Engineer: The target is the SH2 domain of human SH2 domain-containing protein 2A: WFHGFITRREAERLLEPKPQGCYLVRFSESAVTFVLTYRSRTCCRHFLLAQLRDGRHVVLGEDSAHARLQDLLLHYTAHPLSPYGETLTEPL
The starting binder is a nanobody: EVQLVESGGGLVQPGRSLTLSCAASGFTVSNVIVGWYRQAPGKQRELVAAIGGGLIAYADSVKGRFTISRDNAKNSIYLQMNSLRPEDTALYYCAARDNIRGRLYWGQGTQVTVSS

Here is the predicted structure of the unmutated complex.
């Protein structure tokens, strides 16, 4: 699911033909952090990820923190991302 | 005051190795996301390597030759550059997003020149 340094545009191109909830993680050159990108109903959504002082991972704007990025991704296959009410389905 | 200071640049022959350091002050590098970037004259700045969140990534142009690492005891991030080529000639920067304020910080850069 980790696609390294692919751009926002490249990530959207890869996900465009995929089913809703298909997702990847990439590193944002400009934000200097990881981004969760997933296929929404009509477009892709992009969420910045952050690390807390204790090393746990969180989606910015969410309050659920996880020890590993894998755990964060698994969590959001069962729990919707707040603003859009959508879940992740499968890694790309 | 928060600072990132790069060091270890220099003039080296093709095929040689060089180790760059990115020393952080004013915050700790543990659980920090760091990217190494470079900018050659007349070119856009490019991302070379990144470390954080249990992940490491490299640009295709340096994969297998460069290694990024973190030393929490020295509060530093390193870029080991092996098999250097003239095309690696650039000003090398580190950038980090701290986990205290969430701010983005850039170093001033260290010059690497690979020439015969």
């Amino acid at each position: 699911w980790f696609h390294g340094f692919i751009t926002r545009r490249e990530a959207e191109r890869l996900l465009e033909p995929k089913p809703q909830g298909c997702y990847l993680v990439r590193f944002s050159e400009s934000a200097v952090t990881f981004v969760l990108t997933y296929r929404s109903r009509t477009c892709c959504r992009h969420f910045l990820l952050a690390q807390l002082r204790d090393g746990r991972h969180v989606v910015l704007g969410e309050d659920s923190a996880h020890a590993r990025l894998q755990d964060l991704l698994l969590h959001y296959t069962a729990h919707p991302l707040s603003p859009y009410g959508e879940t992740l389905t499968e890694p790309l | 005051e928060v600072q990132l200071v790069e060091s270890g640049g220099g003039l080296v022959q093709p095929g040689r190795s060089l180790t760059l350091s990115c020393a952080a002050s004013g915050f700790t590098v543990s659980n920090v996301i760091v990217g190494w970037y470079r900018q050659a004259p007349g070119k856009q700045r490019e991302l070379v390597a990144a470390i954080g969140g249990g992940l490491i990534a490299y640009a295709d142009s340096v994969k297998g030759r460069f290694t990024i690492s973190r030393d929490n005891a020295k509060n530093s991030i390193y870029l080991q550059m092996n098999s250097l080529r003239p095309e690696d000639t650039a000003l090398y920067y580190c950038a980090a997003r701290d986990n205290i304020r969430g701010r983005l910080y850039w170093g001033q850069g260290t010059q690497v020149t690979v020439s015969s």
Where do they meet?

Analyst: The binder's I33, L47, A50, L55, A57 and A59 cover a hydrophobic patch including target W1, F2, F5, F27, F34 and L69. Binder Y37, A95, R97 and L104 gather around target E29 to V32, while binder N31 reaches the target's R53 loop. Numbering is sequential along each chain, not an antibody scheme. All structures and outcomes here are computed rather than measured.

Engineer: True or false: G52D with L55I, both in CDR2, strengthens binding.

Analyst: False; predicted binding gets far weaker. Binder G52 only grazes target F34, while L55 sits against target W1, F2, F34 and L69. The variant has no reliable pose. Either a charge beside this patch or the altered branching at 55 could be responsible.

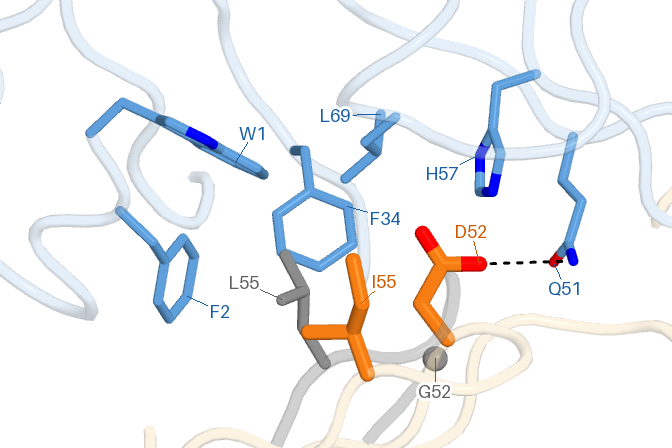
G52D and L55I, with old side chains in gray, new ones in orange, and target residues including W1, F2, F34 and L69 in blue. Only one of the repeated predictions is pictured each time, with dashes for its possible hydrogen bonds; the text follows the consensus of the predictions, so the two can differ.

Engineer: Tell me what L55D alone does to affinity.

Analyst: It lowers predicted affinity sharply, and no convincing complex forms. Leucine suits its aromatic and aliphatic neighbours, whereas aspartate would probably have to shed water with nothing to offset its charge.

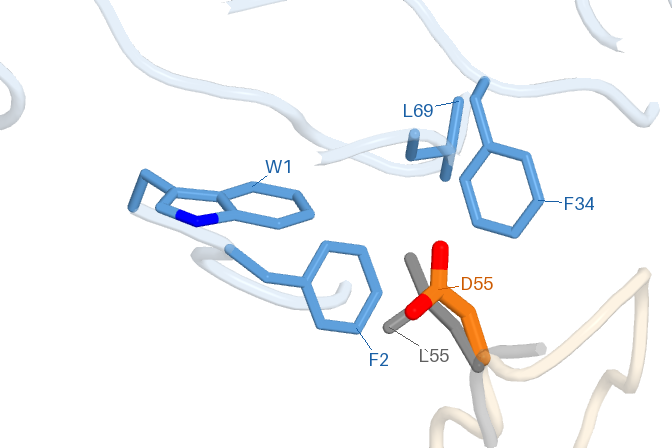
L55D laid onto the earlier design's pose, with target W1, F2, F34 and L69.

Engineer: What's the verdict on N99F, in CDR3?

Analyst: Favourable: predicted binding improves, and this becomes the reference. The asparagine only skims target Q51, L52 and R53, but phenylalanine rests on target T33 and A50. Binder N31 and I33 also gain backbone hydrogen bonds to target Q51, and I33 packs against it, so the ring may help seat CDR1 too.

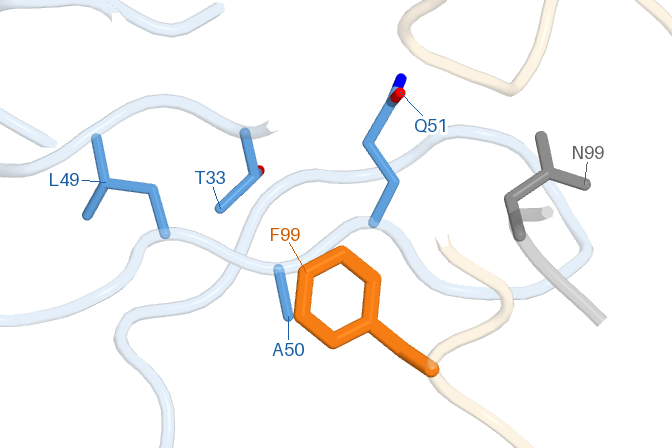
N99F with target T33, L49, A50 and Q51, the old binder laid onto the new pose.

Engineer: Does the R97N variant represent an improvement?

Analyst: No; predicted binding is neither better nor worse, so R97 stays. Both side chains at this CDR3 position hydrogen-bond to the backbone of target A31, while packing shifts from target A31 to V32. That suggests the bond matters more than the positive charge.

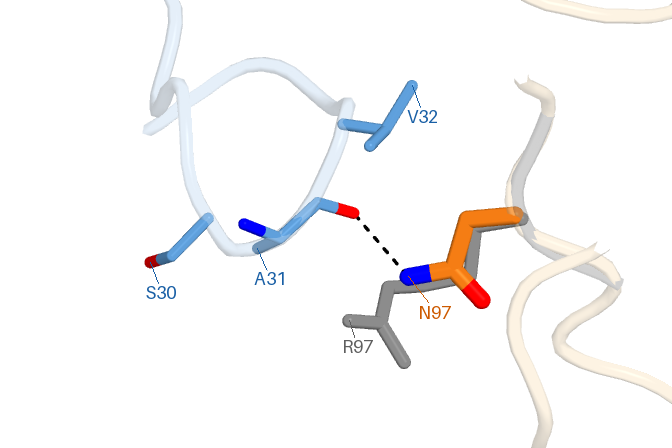
R97N with target S30, A31 and V32.

Engineer: How would A95Y, at the start of CDR3, change the interaction?

Analyst: It would be expected to weaken it greatly. Tyrosine touches target V32 as alanine does, but binder Y37 loses its hydrogen bond to the target's E29 backbone, and binder I33 loses its bond and packing with target Q51. The larger side chain probably nudges the surfaces out of register.

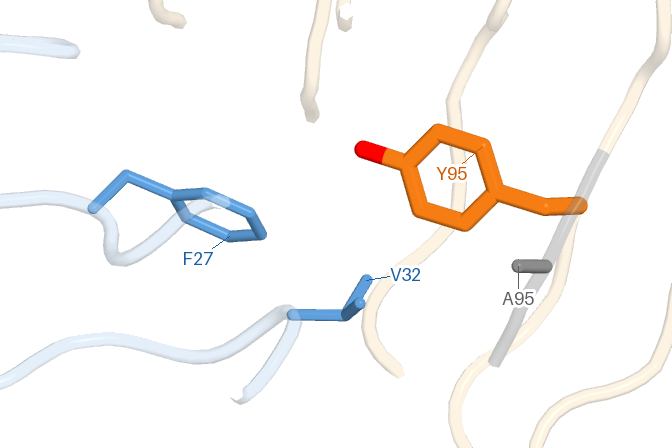
A95Y with target F27 and V32.

Engineer: Is the variant with G53Y and L55Y a stronger or weaker binder than the reference?

Analyst: Much weaker, by prediction. Binder G53 makes little contact, whereas Y53 lies against target F34, L49, A50, Q51 and H57, bonding to the L49 and Q51 backbones. Binder Y55 loses target F2 and bonds to target Q70. Meanwhile, binder N31 and I33 lose their backbone bonds to target Q51. The new contacts may come at CDR1's expense, though neither mutation is isolated.

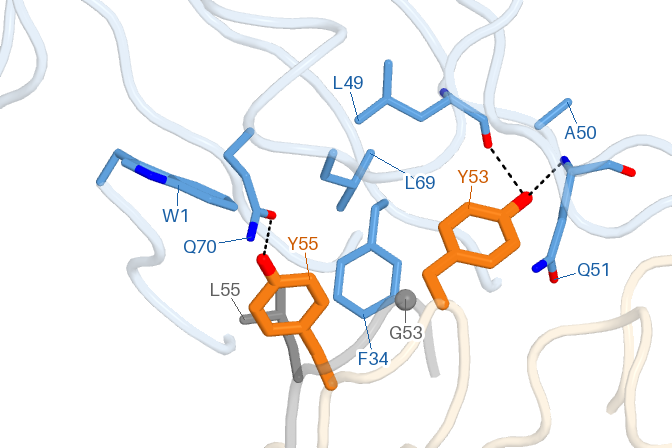
G53Y and L55Y with target W1, F34, L49, A50, Q51, L69 and Q70.

Engineer: True or false: N31H in CDR1 with A57I in CDR2 strengthens binding.

Analyst: False; modelled binding gets far weaker, with no dependable pose. In the reference, N31 hydrogen-bonds with target Q51 and R53 and touches target D54 and G55, while A57 fits against target F2 and F5. Either larger replacement could disrupt that fit.

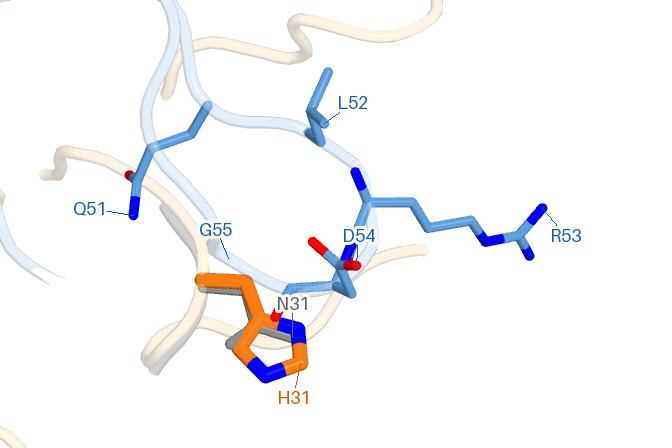
N31H laid onto the earlier design's pose, with target Q51 through G55.

Engineer: Tell me what L55D does to affinity now that the binder carries F99.

Analyst: It lowers predicted affinity steeply again, leaving the pose uncertain. The added CDR3 packing apparently cannot make up for taking leucine away from target W1, F2, F34 and L69.

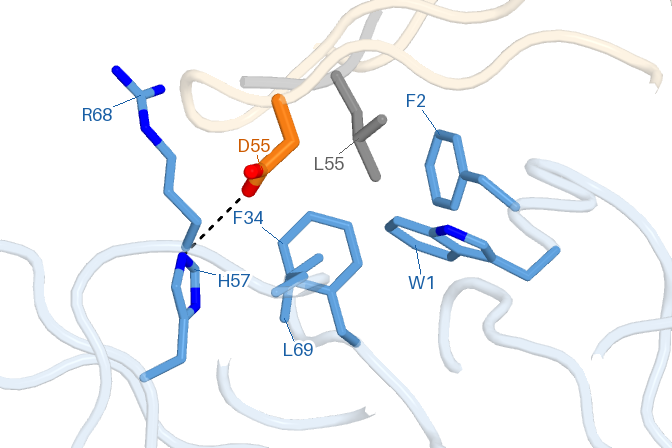
L55D with target W1, F2, F34, H57, R68 and L69.

Engineer: What's the verdict on R97Y?

Analyst: Unfavourable, with weaker predicted binding. Tyrosine only brushes target A31 and V32, lacking the bond to the A31 backbone that arginine and asparagine both make. Binder N31 and I33 also lose their backbone bonds to target Q51. This supports the idea that position 97 needs a well-placed hydrogen-bonding group.

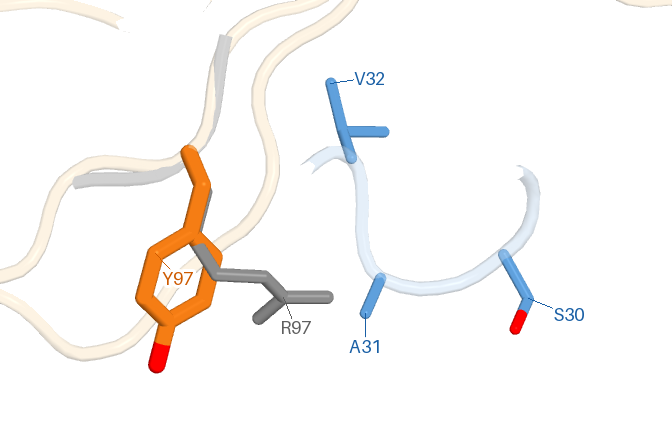
R97Y with target S30, A31 and V32.

Engineer: Does V32A in CDR1 with Y58F in CDR2 represent an improvement?

Analyst: Yes, a predicted improvement, and both mutations join the reference. Before and after, binder residue 32 hardly touches target Q51, and binder residue 58 hardly touches target F5. Binder I33 even loses its backbone bond to target Q51. The contacts don't explain the gain, and neither mutation can be credited alone.

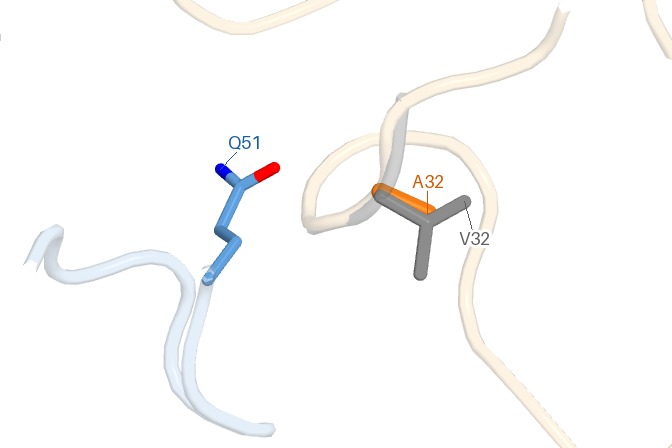
Binder V32A with target Q51.

Engineer: How would F58W change the interaction?

Analyst: It would weaken it, according to the prediction. Tryptophan stays as marginal to target F5 as phenylalanine, but binder L47 loses a backbone hydrogen bond to target E29. The larger ring may act indirectly, by disturbing the nearby framework.

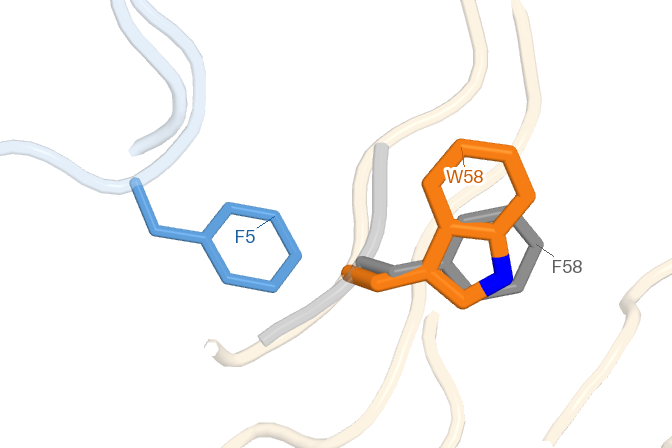
F58W with target F5.

Engineer: Is the variant with I33N and L55K stronger or weaker than the reference?

Analyst: Far weaker in the modelling, with no settled pose. Binder I33 normally lies against target F27, T33, F34 and Q51, and L55 covers the adjoining patch. Both mutations put polar groups on a largely nonpolar surface, which plausibly costs packing, but their shares can't be separated.

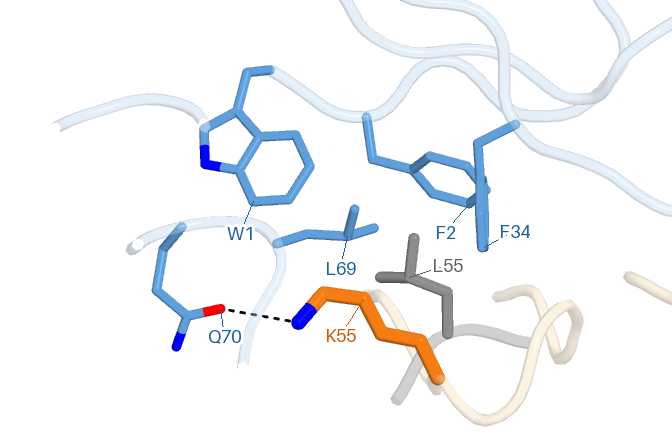
L55K with target W1, F2, F34, L69 and Q70.

Engineer: True or false: A57F strengthens binding.

Analyst: False; computed binding gets much weaker, and the binder can't be placed reliably. Alanine's methyl group already reaches target F2 and F5, so there is probably no room for a ring, however well its chemistry matches.

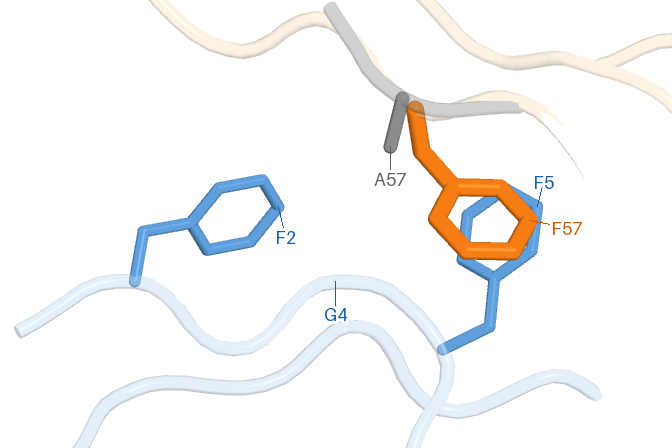
A57F laid onto the earlier design's pose, with target F2, G4 and F5.

Engineer: Tell me what A57Y with F99D does to affinity.

Analyst: It lowers expected affinity greatly, with no trustworthy pose. Tyrosine may crowd target F2 and F5, as phenylalanine seems to, while aspartate removes the ring resting on target T33 and A50. Either could contribute.

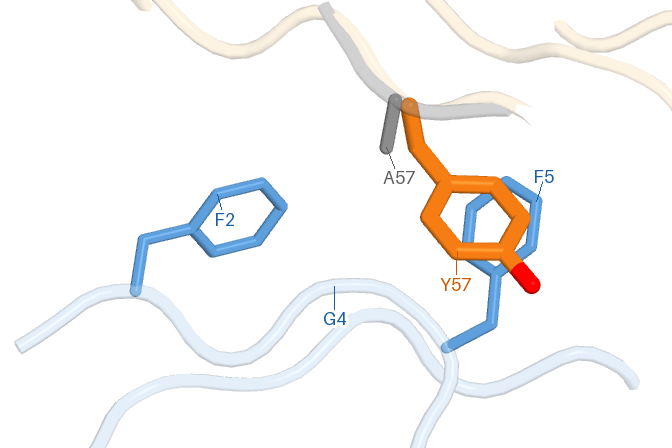
A57Y laid onto the earlier design's pose, with target F2, G4 and F5.

Engineer: What's the verdict on F99M with L104W, both in CDR3?

Analyst: Very unfavourable, with far weaker predicted binding. The reference has F99 on target T33 and A50, and L104 on target V32; the variant has no clear placement. Both replacements remain hydrophobic, which suggests that shape matters at one or both positions.

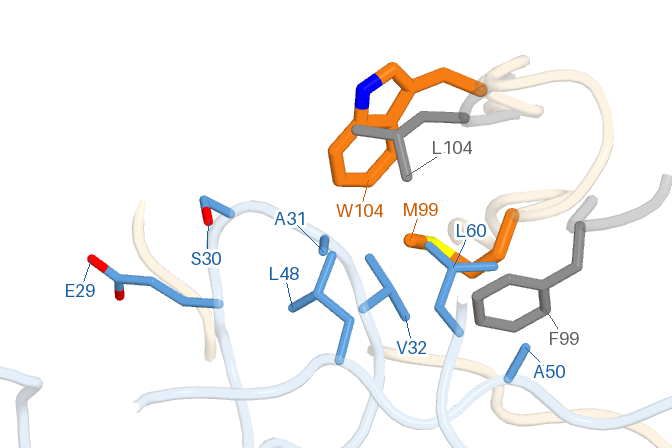
F99M and L104W with target E29 through V32, L48, A50 and L60.

Engineer: Does I33N with F99L represent an improvement?

Analyst: No, a large predicted regression, and the pose changes. Binder N33 leaves target F34 and Q51, packs with target F5, F27 and V32, and bonds to the backbone of target S28, A31 and T33. Binder residue 99 moves from target T33 and A50 to S30, A31 and V32. The new hydrogen bonds apparently don't repay the loss of the original fit.

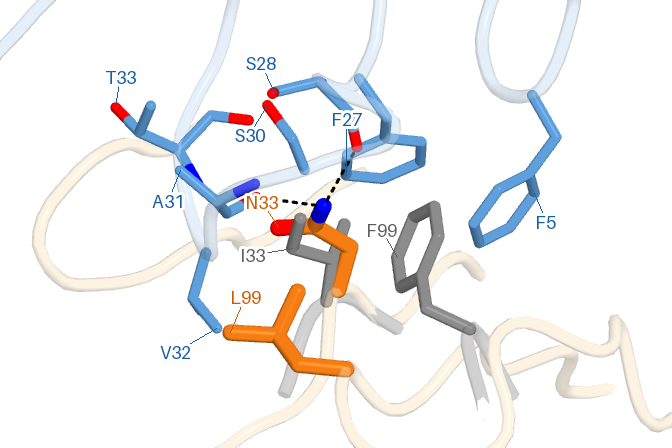
I33N and F99L with target F5, F27, S28 and S30 through T33, the old binder laid onto the new pose.

Engineer: How would L55W with I56P, in CDR2, change the interaction?

Analyst: It is predicted to weaken it severely, leaving no credible pose. Tryptophan may be too large for leucine's place among target W1, F2, F34 and L69. Binder I56 only grazes target F2, but proline restricts the backbone and could distort CDR2.

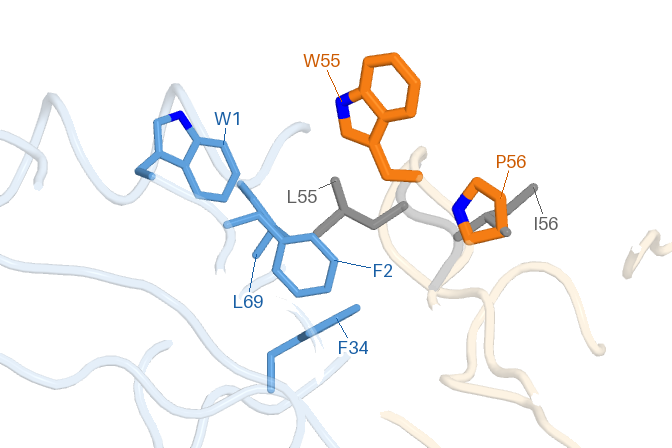
L55W and I56P laid onto the earlier design's pose, with target W1, F2, F34 and L69.

Engineer: Is the A96W variant, in CDR3, stronger or weaker than the reference?

Analyst: Stronger, as modelled, and it becomes the reference. Alanine scarcely touches target V32, and tryptophan only brushes target V32 and R53. However, binder D98 gains a salt bridge with target R53, while binder N31 gives up its bond to that residue's backbone and its packing with target D54 and G55. Tryptophan may reshape CDR3 to favour the charge pair.

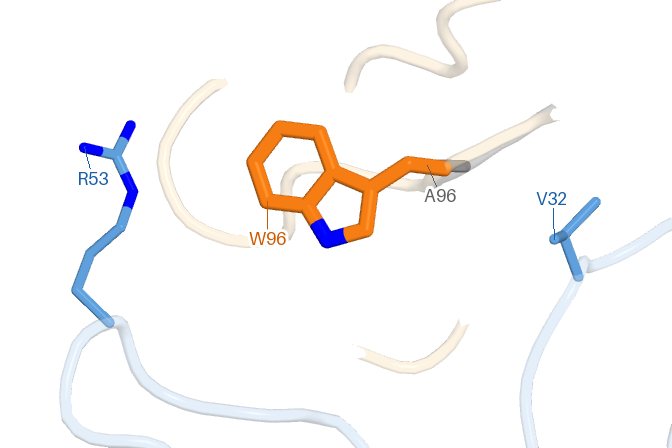
A96W with target V32 and R53.

Engineer: Which design ranks best overall?

Analyst: The one carrying V32A, Y58F, A96W and N99F. Its predicted binding is far better than the start's, and its interface is modelled with confidence: EVQLVESGGGLVQPGRSLTLSCAASGFTVSNAIVGWYRQAPGKQRELVAAIGGGLIAFADSVKGRFTISRDNAKNSIYLQMNSLRPEDTALYYCAWRDFIRGRLYWGQGTQVTVSS

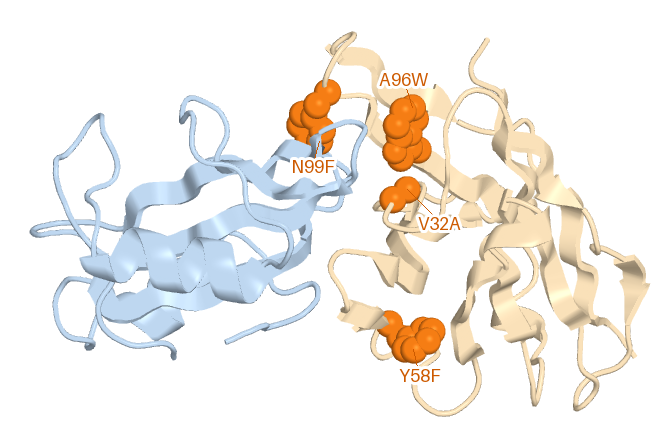
The whole final complex, with the target pale blue, the binder pale orange and the side chains that differ from the start as orange spheres.

Engineer: What does this target want from a binder?

Analyst: The predictions favor closely fitted hydrophobic side chains on the target's aromatic patch: leucine at binder 55 and isoleucine at 33, supported by L47, A50 and A59. They favor small residues at binder 57 and 95, where alanine already reaches the target.

Around that core, they favor hydrogen bonds from binder Y37 to the target's E29 backbone, from arginine or asparagine at 97 to the target's A31 backbone, and from the CDR1 backbone to target Q51. In CDR3, they prefer phenylalanine at 99 against target T33 and A50, and tryptophan at 96, which comes with a salt bridge from binder D98 to target R53. Binder A32 and F58 are favored as a pair, for unclear reasons.

They argue against aspartate at binder 55, aromatic rings at 57 or 95, tyrosine at 97 and tryptophan at 58. Asparagine at 33 also looks poor, though it appears only alongside other mutations. Extra contacts are not expected to help automatically, because they can displace those already holding the interface together.